User: The target is an Inovirus Gp2 family protein from Victivallales, and the sequence here may be only one of its domains.
Target sequence: MSKLAITRDSNYRDYPLLDYNGPGKGFYTAILDRLIDRLEYQLSVHGKVLMIRLVAKYPDEVDAEKSNQCFQYFMEEYRRKLMMHGFSPQYVWVREQHTSKNPHYHFVLFLDANRIQYFNRMKEAKWLWVKAICKFNPGAQAMISPHLIHKDQSVYHSQQINHGLIVTRNNRALQEEAIRFGSYIAKINTKEATPFNCNCFHASQLPETERG
The binder is an antibody Fv, a heavy and a light variable domain.
Starting design: VH: DVQLQESGPSLVKPSQTLSLTCSVTGDVKKQHKLSWIRKFPGNRLEYMGYVNKSGKPNYNPSLKSRISITRDTSKNQYYLDLNSVTTEDTATYYCANGGLVYWGQGTLVTVSA VL: DIVLTQSPATLSVTPGNSVSLSCRASQSDGFLLHWYQQKSHESPRLLIKAEKFRASGIPSRFSGSGSGTDFTLSINSVETEDFGMYFCQQQLVNRLTFGGGTKLEIK

Backbone model:
Amino acid sequence: MSKLAITRDSNYRDYPLLDYNGPGKGFYTAILDRLIDRLEYQLSVHGKVLMIRLVAKYPDEVDAEKSNQCFQYFMEEYRRKLMMHGFSPQYVWVREQHTSKNPHYHFVLFLDANRIQYFNRMKEAKWLWVKAICKFNPGAQAMISPHLIHKDQSVYHSQQINHGLIVTRNNRALQEEAIRFGSYIAKINTKEATPFNCNCFHASQLPETERG
Amino acid sequence: DVQLQESGPSLVKPSQTLSLTCSVTGDVKKQHKLSWIRKFPGNRLEYMGYVNKSGKPNYNPSLKSRISITRDTSKNQYYLDLNSVTTEDTATYYCANGGLVYWGQGTLVTVSA
Amino acid sequence: DIVLTQSPATLSVTPGNSVSLSCRASQSDGFLLHWYQQKSHESPRLLIKAEKFRASGIPSRFSGSGSGTDFTLSINSVETEDFGMYFCQQQLVNRLTFGGGTKLEIK
């Protein structure tokens, strides 16, 4: 069992959670907290936030990945690219593994929607992910598909979240939809396969965090 | 790691089919694509194509009408067939994994009357 | 197709000196660039992947740099085992091409 606290409630910190019926299901509260804190921070600073959920997978040529090094490298490179565009990125990512030999990474971006209203940065993500795989996986350099990273197509509300969900400070219903949509990555299932001494999630550092 | 070894005839007559075999040993489960590359006299390299784990090929367009790359999963063998060869197909032929990290030793095929 | 132009065709160097080999692509962006070494009677050996990352087991005297259309392989303090052919290779999703090569030879 993970050492992380869980909730099985339909609501957390006054946000509704994804309803995915079934006994024994739940959410890691540490991941929910990171999602909520980053959404609230971005709304406090920018007033409008673009939220998008993405997934990164490995090609078949990659041996069983036991660390997060490759994805962490990718995420830092992508964060820097998004910062250079002025999008003020915040993120939360999780490691998941079902029956496949390699993990999947699901991640949520919270971007400044005053600067970007239609998520059109997939080409950069695709090539940065391929380069990260090339850096860490010696058998995978040729013929790696740039389509191993893509938008995570979960649709509860409009079927049309392909370009991101715009969330504003003054619209609580959209804030609730964002957390309901984002809570998918906080589900407890499939995270138990994380290797020993390897984190199953991580989040960007908030800029106004007390420096202690 | 994987090991690759090319085999086949060293001499082929014009208009015939050049047929080569690549045998793969070692950690074969970790390699899903097999590529063929050739080096002409004068040191020019040409990527010919690959076949993936499911048997689907991808070919260099310049060779598409003449080339076939196939596999036999039970034998861990991969095959190159190049039809209607000319003297311009004289080259050293290599197989390599999909990442082009592990290469065979190469086999010289001469096309001559 | 991306055409890769390598220069010079031949580069003579005294062991211990440093050299730079050039690879120029006919278009920018949308591909990865790799570097290979091939010595006489040997198979090609991957040196640098994705412009700048050394492959496993490659000595630190080899480094790669560049972006856009201009790429460089650098060899600091050439050793006698470094003489041979050097090729750049571009990777698109379904198409790979090689440059014409640079021969590195003893001066």
Where does the antibody sit?

Advisor: On a helix and the loop after it. The helix offers K123, W127, V130, K131, C134 and K135; the loop runs from N137 to H147. A second loop adds the acidic pair D60 and E61. So the site mixes positive charge, an aromatic ring, exposed backbone and a small acidic patch. Binder residues carry H: or L: for heavy or light chain, target residues carry no prefix, and each chain is numbered sequentially. Every structure and binding outcome discussed here is computed; none is measured.

User: Take L:G30->P + L:L96->A first. L:G30, in CDR-L1, only grazes W127, while L:L96, in CDR-L3, rests against M143. Would this pair disrupt binding to the target?

Advisor: No, predicted binding improves, so this becomes the best design so far. L:P30 now lies against K123 and W127, and the smaller L:A96 still reaches M143. The heavy chain shifts too: H:G99 gains a backbone-to-backbone H-bond with A142, H:L100 meets M143 and H:V101 meets Q141, while H:K33 loses its salt bridge with E61. Proline's extra nonpolar surface may help beside W127, but the two changes came together, so neither earns the credit.

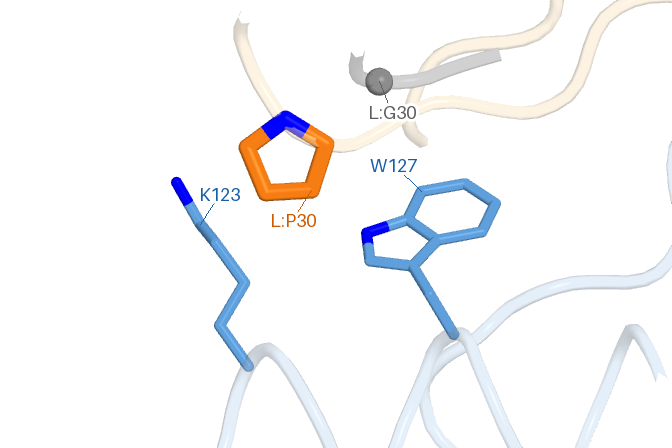
L:G30->P beside target residues K123 and W127, with the old side chain in gray, the new one in orange and the target in blue. In every panel, a dashed line is a polar contact in that particular model; some don't hold up in repeat predictions, and the text doesn't count them.

User: Next, H:N97->S + H:V101->D, both in CDR-H3. H:N97 H-bonds to Q141, and H:V101 packs against the same residue. Is this variant predicted to bind the target more strongly?

Advisor: No, it appears comparable, and the best design so far stays as it was. H:S97 has no lasting contact with the target, while H:D101 still lies against Q141. Serine is shorter than asparagine, which may be why the H-bond goes; the model seems to tolerate that loss in this pairing.

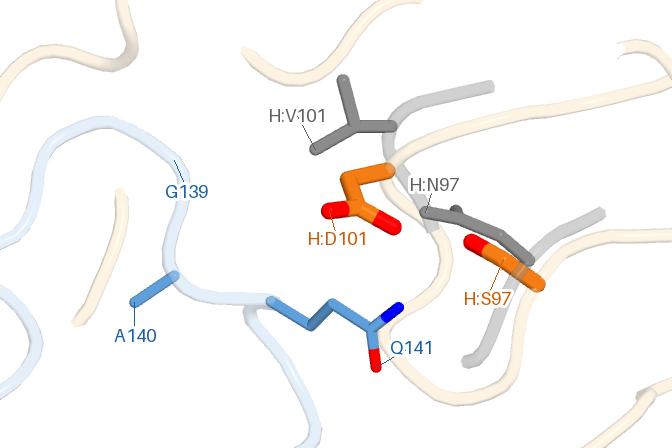
H:N97->S and H:V101->D near target residues G139, A140 and Q141.

User: Now H:G99->K, also in CDR-H3. H:G99 has no side chain, and its backbone H-bonds to the backbone of A142. Where does this variant land relative to the best design so far?

Advisor: Far below it, by prediction, so glycine stays. The model cannot place H:K99 reliably, so there are no new contacts to read. One plausible inference is that a long, charged side chain has no room where glycine sat.

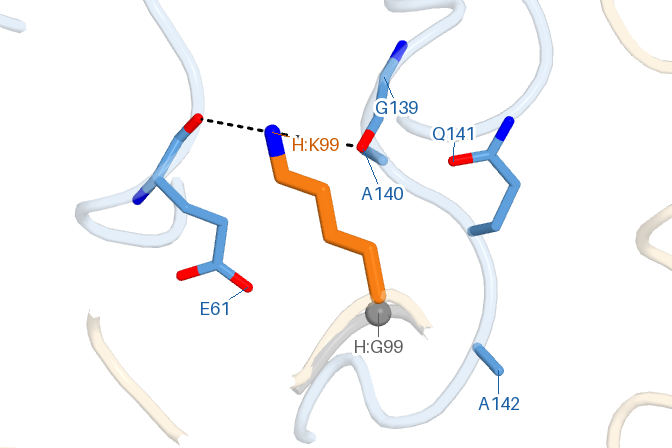
H:G99->K near target residues E61, G139, A140, Q141 and A142.

User: On the light chain, L:F31->Y + L:F53->Q. L:F31, in CDR-L1, brushes W127; L:F53, in CDR-L2, packs against K131 and K135. Would the pair disrupt binding to the target?

Advisor: Yes, binding is predicted to weaken, and the change is not kept. L:Y31 gains contact with K123 and W127, but L:Q53 keeps only K135. Elsewhere, L:V93 loses P146 and L:A96 loses M143. Swapping an aromatic ring for a polar amide at L:53 may cost packing over the lysines, though this pair cannot separate the two changes.

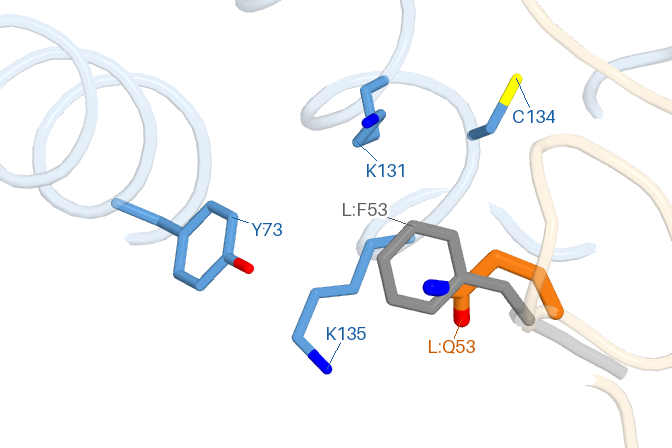
L:F53->Q near target residues Y73, K131, C134 and K135.

User: What about L:H34->Y in CDR-L1? L:H34 packs against A142. Is the variant predicted to bind the target more strongly?

Advisor: No, it appears to bind much more weakly, so histidine stays. The model gives L:Y34 no dependable position. Tyrosine is larger, so crowding is a reasonable guess, but the contacts can't confirm it.

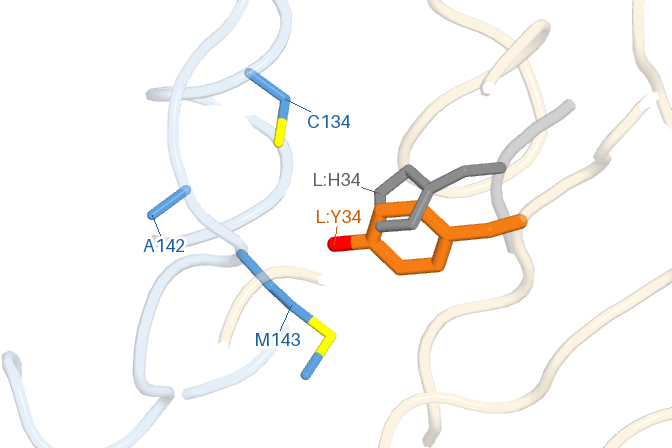
L:H34->Y near target residues C134, A142 and M143.

User: Then L:V93->D, in CDR-L3. L:V93 makes nonpolar contact with P146 and H147. Where does the variant land relative to the best design so far?

Advisor: Above it, by prediction, and it becomes the best design so far. L:D93 gives up the valine's packing and forms an H-bond to H147. An acidic, polar side chain probably suits a histidine neighbor better than valine does, and here the change stands alone, so the gain belongs to it.

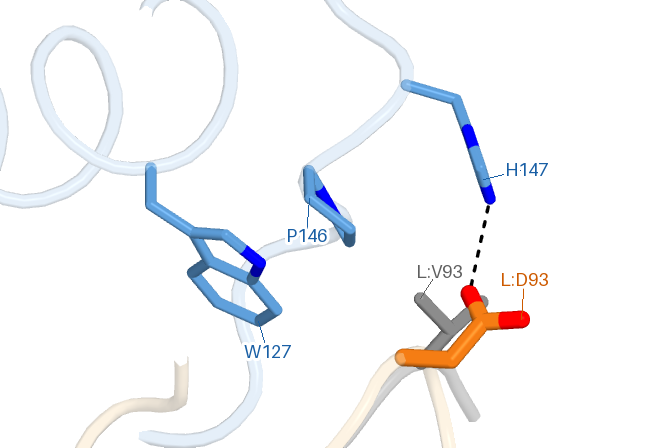
L:V93->D near target residues W127, P146 and H147.

User: With L:D93 in place, try L:F53->W + L:R95->S. L:F53 packs against C134 and K135; L:R95, in CDR-L3, just grazes M143. Would this disrupt binding to the target?

Advisor: No, predicted binding looks undisturbed, though not improved, so the best design so far is unchanged. L:W53 covers the same two residues, and L:S95 still only grazes M143. Tryptophan is also a large aromatic, which may be why it can stand in for phenylalanine.

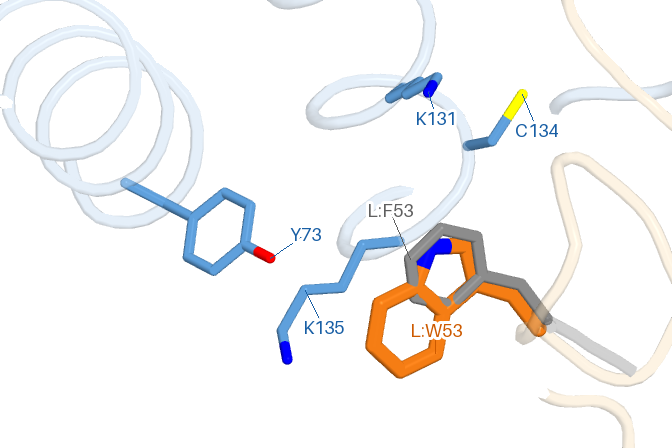
L:F53->W near target residues Y73, K131, C134 and K135.

User: Back to CDR-H3 with H:G99->W, plus L:L92->Q in CDR-L3. H:G99 holds its backbone H-bond with A142, and L:L92 lightly touches W127. Is the variant predicted to bind the target more strongly?

Advisor: No, it appears to bind far more weakly, and neither change is kept. H:W99 keeps the backbone H-bond and adds packing on E61, V62, Q141 and I144, yet H:H32 loses D60, H:N97 loses its H-bond to Q141, and L:S56 loses its H-bond to the backbone of P138. L:Q92 touches W127 as lightly as before. The bulky ring may push neighbors out of place, though L:L92->Q could contribute.

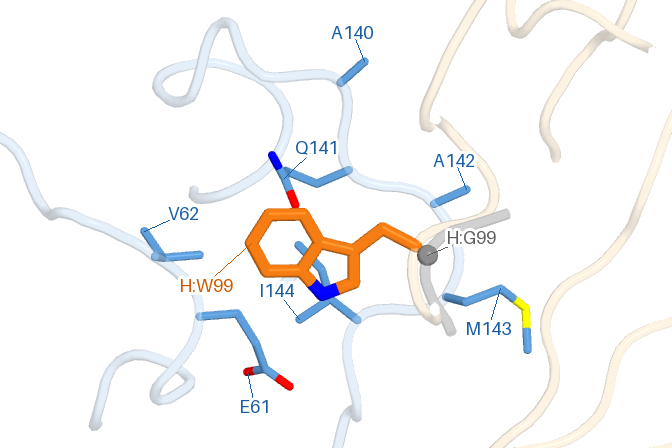
H:G99->W near target residues E61, V62, A140, Q141, A142, M143 and I144.

User: Now L:F31->Y by itself. L:F31 still only brushes W127. Where does the variant land relative to the best design so far?

Advisor: On par, by prediction, so the best design so far stands. L:Y31 lightly touches W127 and K131. Both side chains are aromatic and of similar size, which fits the small effect. It also shifts suspicion for the earlier weak pair toward L:F53->Q, though that pair was tried before L:D93 arrived.

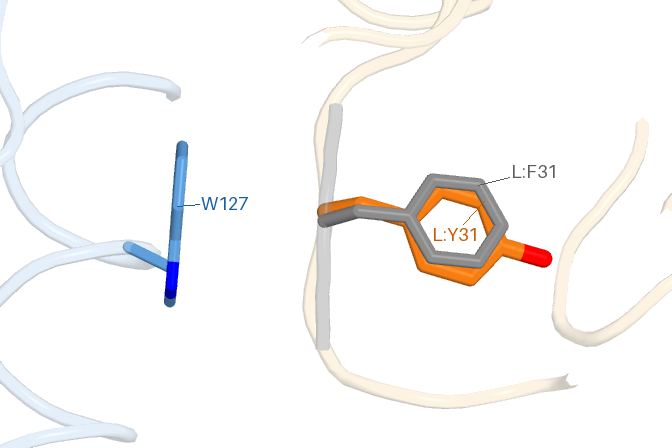
L:F31->Y near target residue W127.

User: On the heavy chain, H:K33->Y + H:P57->A. H:K33, in CDR-H1, makes slight contact with M143; H:P57, in CDR-H2, has no steady contact. Would this disrupt binding to the target?

Advisor: Yes, binding is predicted to be badly disrupted, and the changes are dropped. Neither H:Y33 nor H:A57 holds a steady contact. H:K30 gains a salt bridge with D63 and H:G99's backbone H-bonds to M143, but H:N97 loses Q141 and L:Q91 loses its H-bond to the backbone of M143. Losing lysine's positive charge near acidic residues may matter, but the pair leaves the cause open.

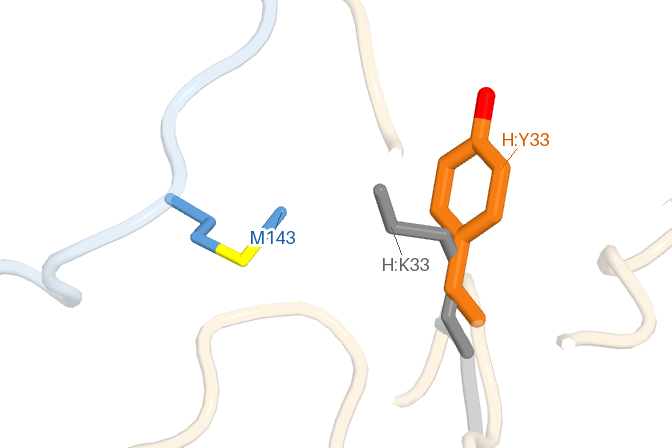
H:K33->Y near target residue M143.

User: Pair the same change with a neighbor: H:H32->Y + H:K33->Y, both in CDR-H1. H:H32 packs against D60 and E61; H:K33 grazes M143. Is the variant predicted to bind the target more strongly?

Advisor: No, it appears to bind far more weakly, and the best design so far holds. H:Y32 keeps D60 and E61 and even adds an H-bond to the backbone of D60. H:Y33 merely grazes S145, and H:N97 again loses Q141. The loss of charge at H:33 is again a candidate, but H:H32->Y cannot be judged from this pair.

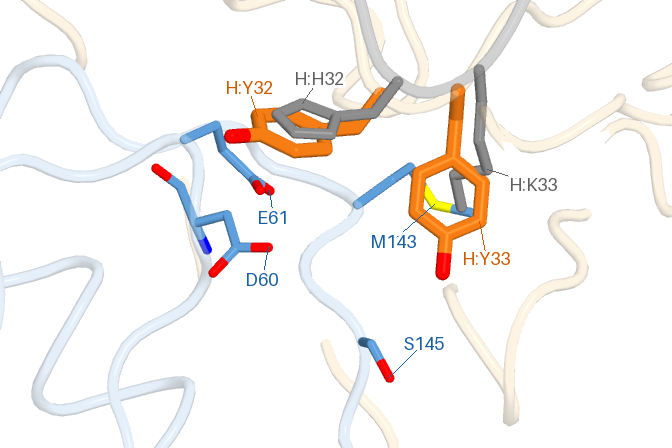
H:H32->Y and H:K33->Y near target residues D60, E61, M143 and S145.

User: So take H:K33->Y alone, with that same slight contact to M143 at stake. Where does the variant land relative to the best design so far?

Advisor: Far below it, by prediction, so lysine stays. This change is enough on its own to cause a large predicted loss. H:Y33 has no steady contact, and L:Q91 loses its H-bond to the backbone of M143, although H:G99 gains a backbone H-bond with M143 and L:K49 packs on P138 and A142. Lost positive charge near D60 and E61 remains a plausible reason, but such slight direct contact doesn't fully explain so large a drop.

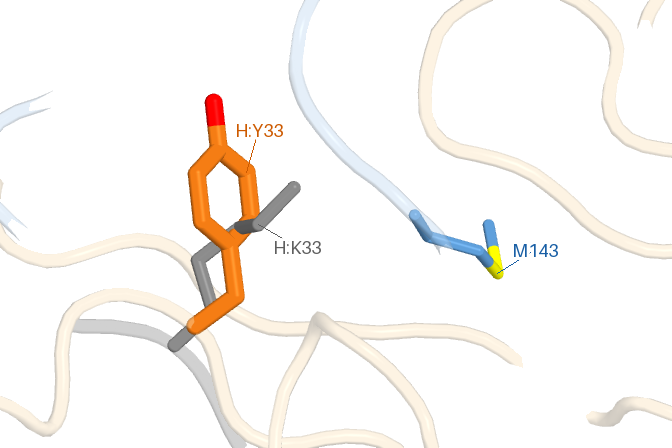
H:K33->Y, as a single change, near target residue M143.

User: In CDR-H3, H:N97->L + H:L100->M. H:N97 H-bonds to Q141, and H:L100 packs against M143. Would this disrupt binding to the target?

Advisor: Yes, binding is predicted to weaken, and the original pair stays. H:L97 finds no steady contact, H:M100 still packs on M143, and H:V101 loses Q141, while H:K30 gains a salt bridge with D63. A nonpolar leucine may suit the spot facing polar Q141 poorly, but H:L100->M could share the blame.

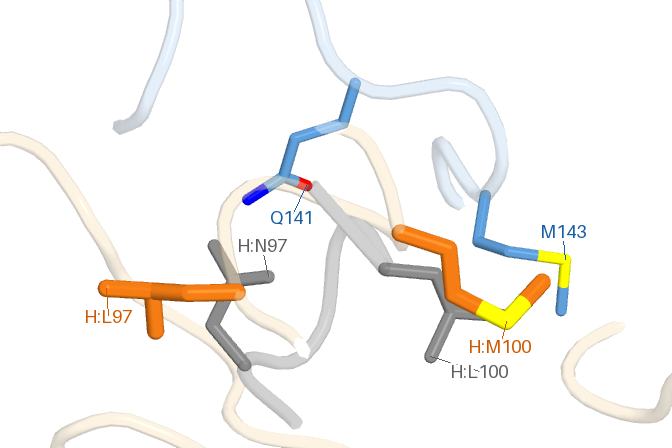
H:N97->L and H:L100->M near target residues Q141 and M143.

User: Next, L:K52->E in CDR-L2. L:K52 has no steady contact with the target. Is the variant predicted to bind the target more strongly?

Advisor: No, it appears comparable, so nothing is carried forward. L:E52 does form a salt bridge with K131, as opposite charges can, but L:K49 loses its H-bond to the backbone of N137. The gain and the loss may offset each other.

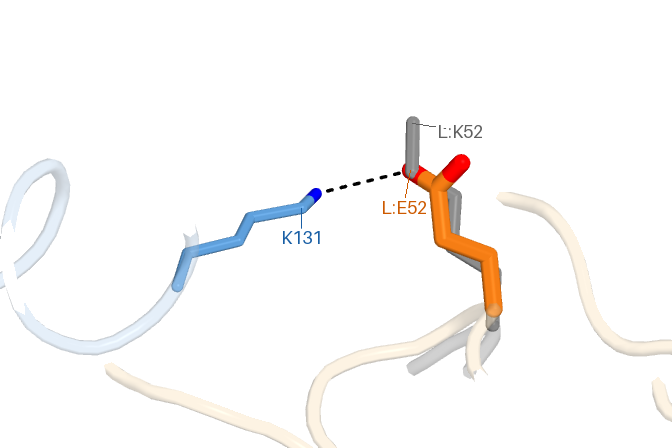
L:K52->E near target residue K131.

User: And L:K49->Y, at a framework position? L:K49 packs against C134 and A140, and its side chain H-bonds to the backbone of N137, P138 and A140. Where does the variant land relative to the best design so far?

Advisor: Far below it, by prediction, so lysine stays. L:Y49 packs on C134 and A142 but makes none of those backbone H-bonds, and L:S56 loses its own to P138. Tyrosine's packing probably cannot replace lysine's polar contacts here.

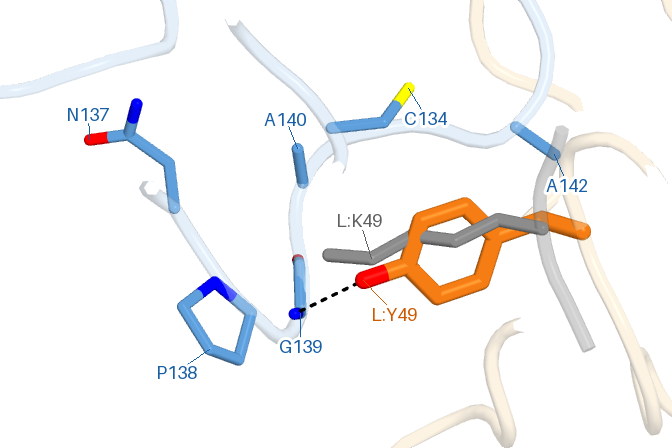
L:K49->Y near target residues C134, N137, P138, G139, A140 and A142.

User: Which design is best overall?

Advisor: The one carrying L:G30->P, L:L96->A and L:V93->D. It is predicted to bind far better than the start, with moderate confidence in its modelled interface.
Final design: VH: DVQLQESGPSLVKPSQTLSLTCSVTGDVKKQHKLSWIRKFPGNRLEYMGYVNKSGKPNYNPSLKSRISITRDTSKNQYYLDLNSVTTEDTATYYCANGGLVYWGQGTLVTVSA VL: DIVLTQSPATLSVTPGNSVSLSCRASQSDPFLLHWYQQKSHESPRLLIKAEKFRASGIPSRFSGSGSGTDFTLSINSVETEDFGMYFCQQQLDNRATFGGGTKLEIK

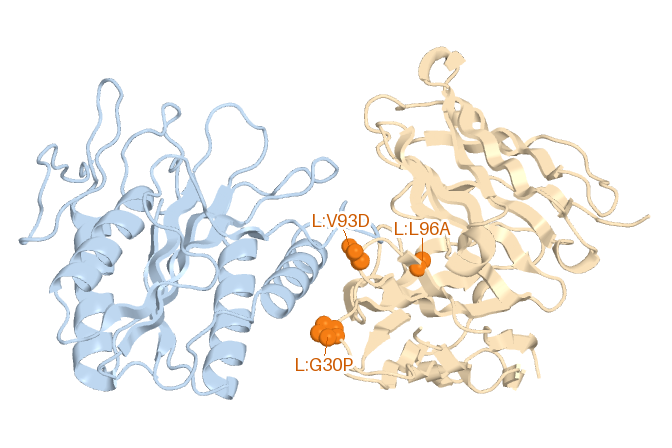
The whole final complex, with the target in pale blue, the binder in pale orange and the side chains that differ from the start as orange spheres.

User: What, then, does this target want from a binder?

Advisor: The predictions favor a light chain that covers the helix and a heavy chain that fits closely against the loop. At L:49, keep a lysine to H-bond with the loop's backbone at N137, P138 and A140. At L:53, favor a large aromatic over C134 and K135: phenylalanine and tryptophan look equivalent, while glutamine is suspect. At L:93, an acidic residue suits H147 better than valine. L:P30 and L:A96 are worth keeping together, since their separate effects are unknown.

At H:99, favor glycine: lysine fails alone, and tryptophan fails alongside another change. Keep lysine at H:33 and histidine at L:34, since tyrosine is predicted to be costly at either. At H:97, leucine is doubtful and asparagine or serine seems safer, though each was tested only in a pair. L:31 accepts phenylalanine or tyrosine, and L:52 accepts lysine or glutamate, so neither looks decisive. L:D29 and L:E51 form modelled salt bridges with K123 and K131, which makes acidic residues there sensible, though no variant tests them. Above all, avoid bulk at H:99, and don't count contacts alone: H:W99 gains several and is still predicted to bind far worse.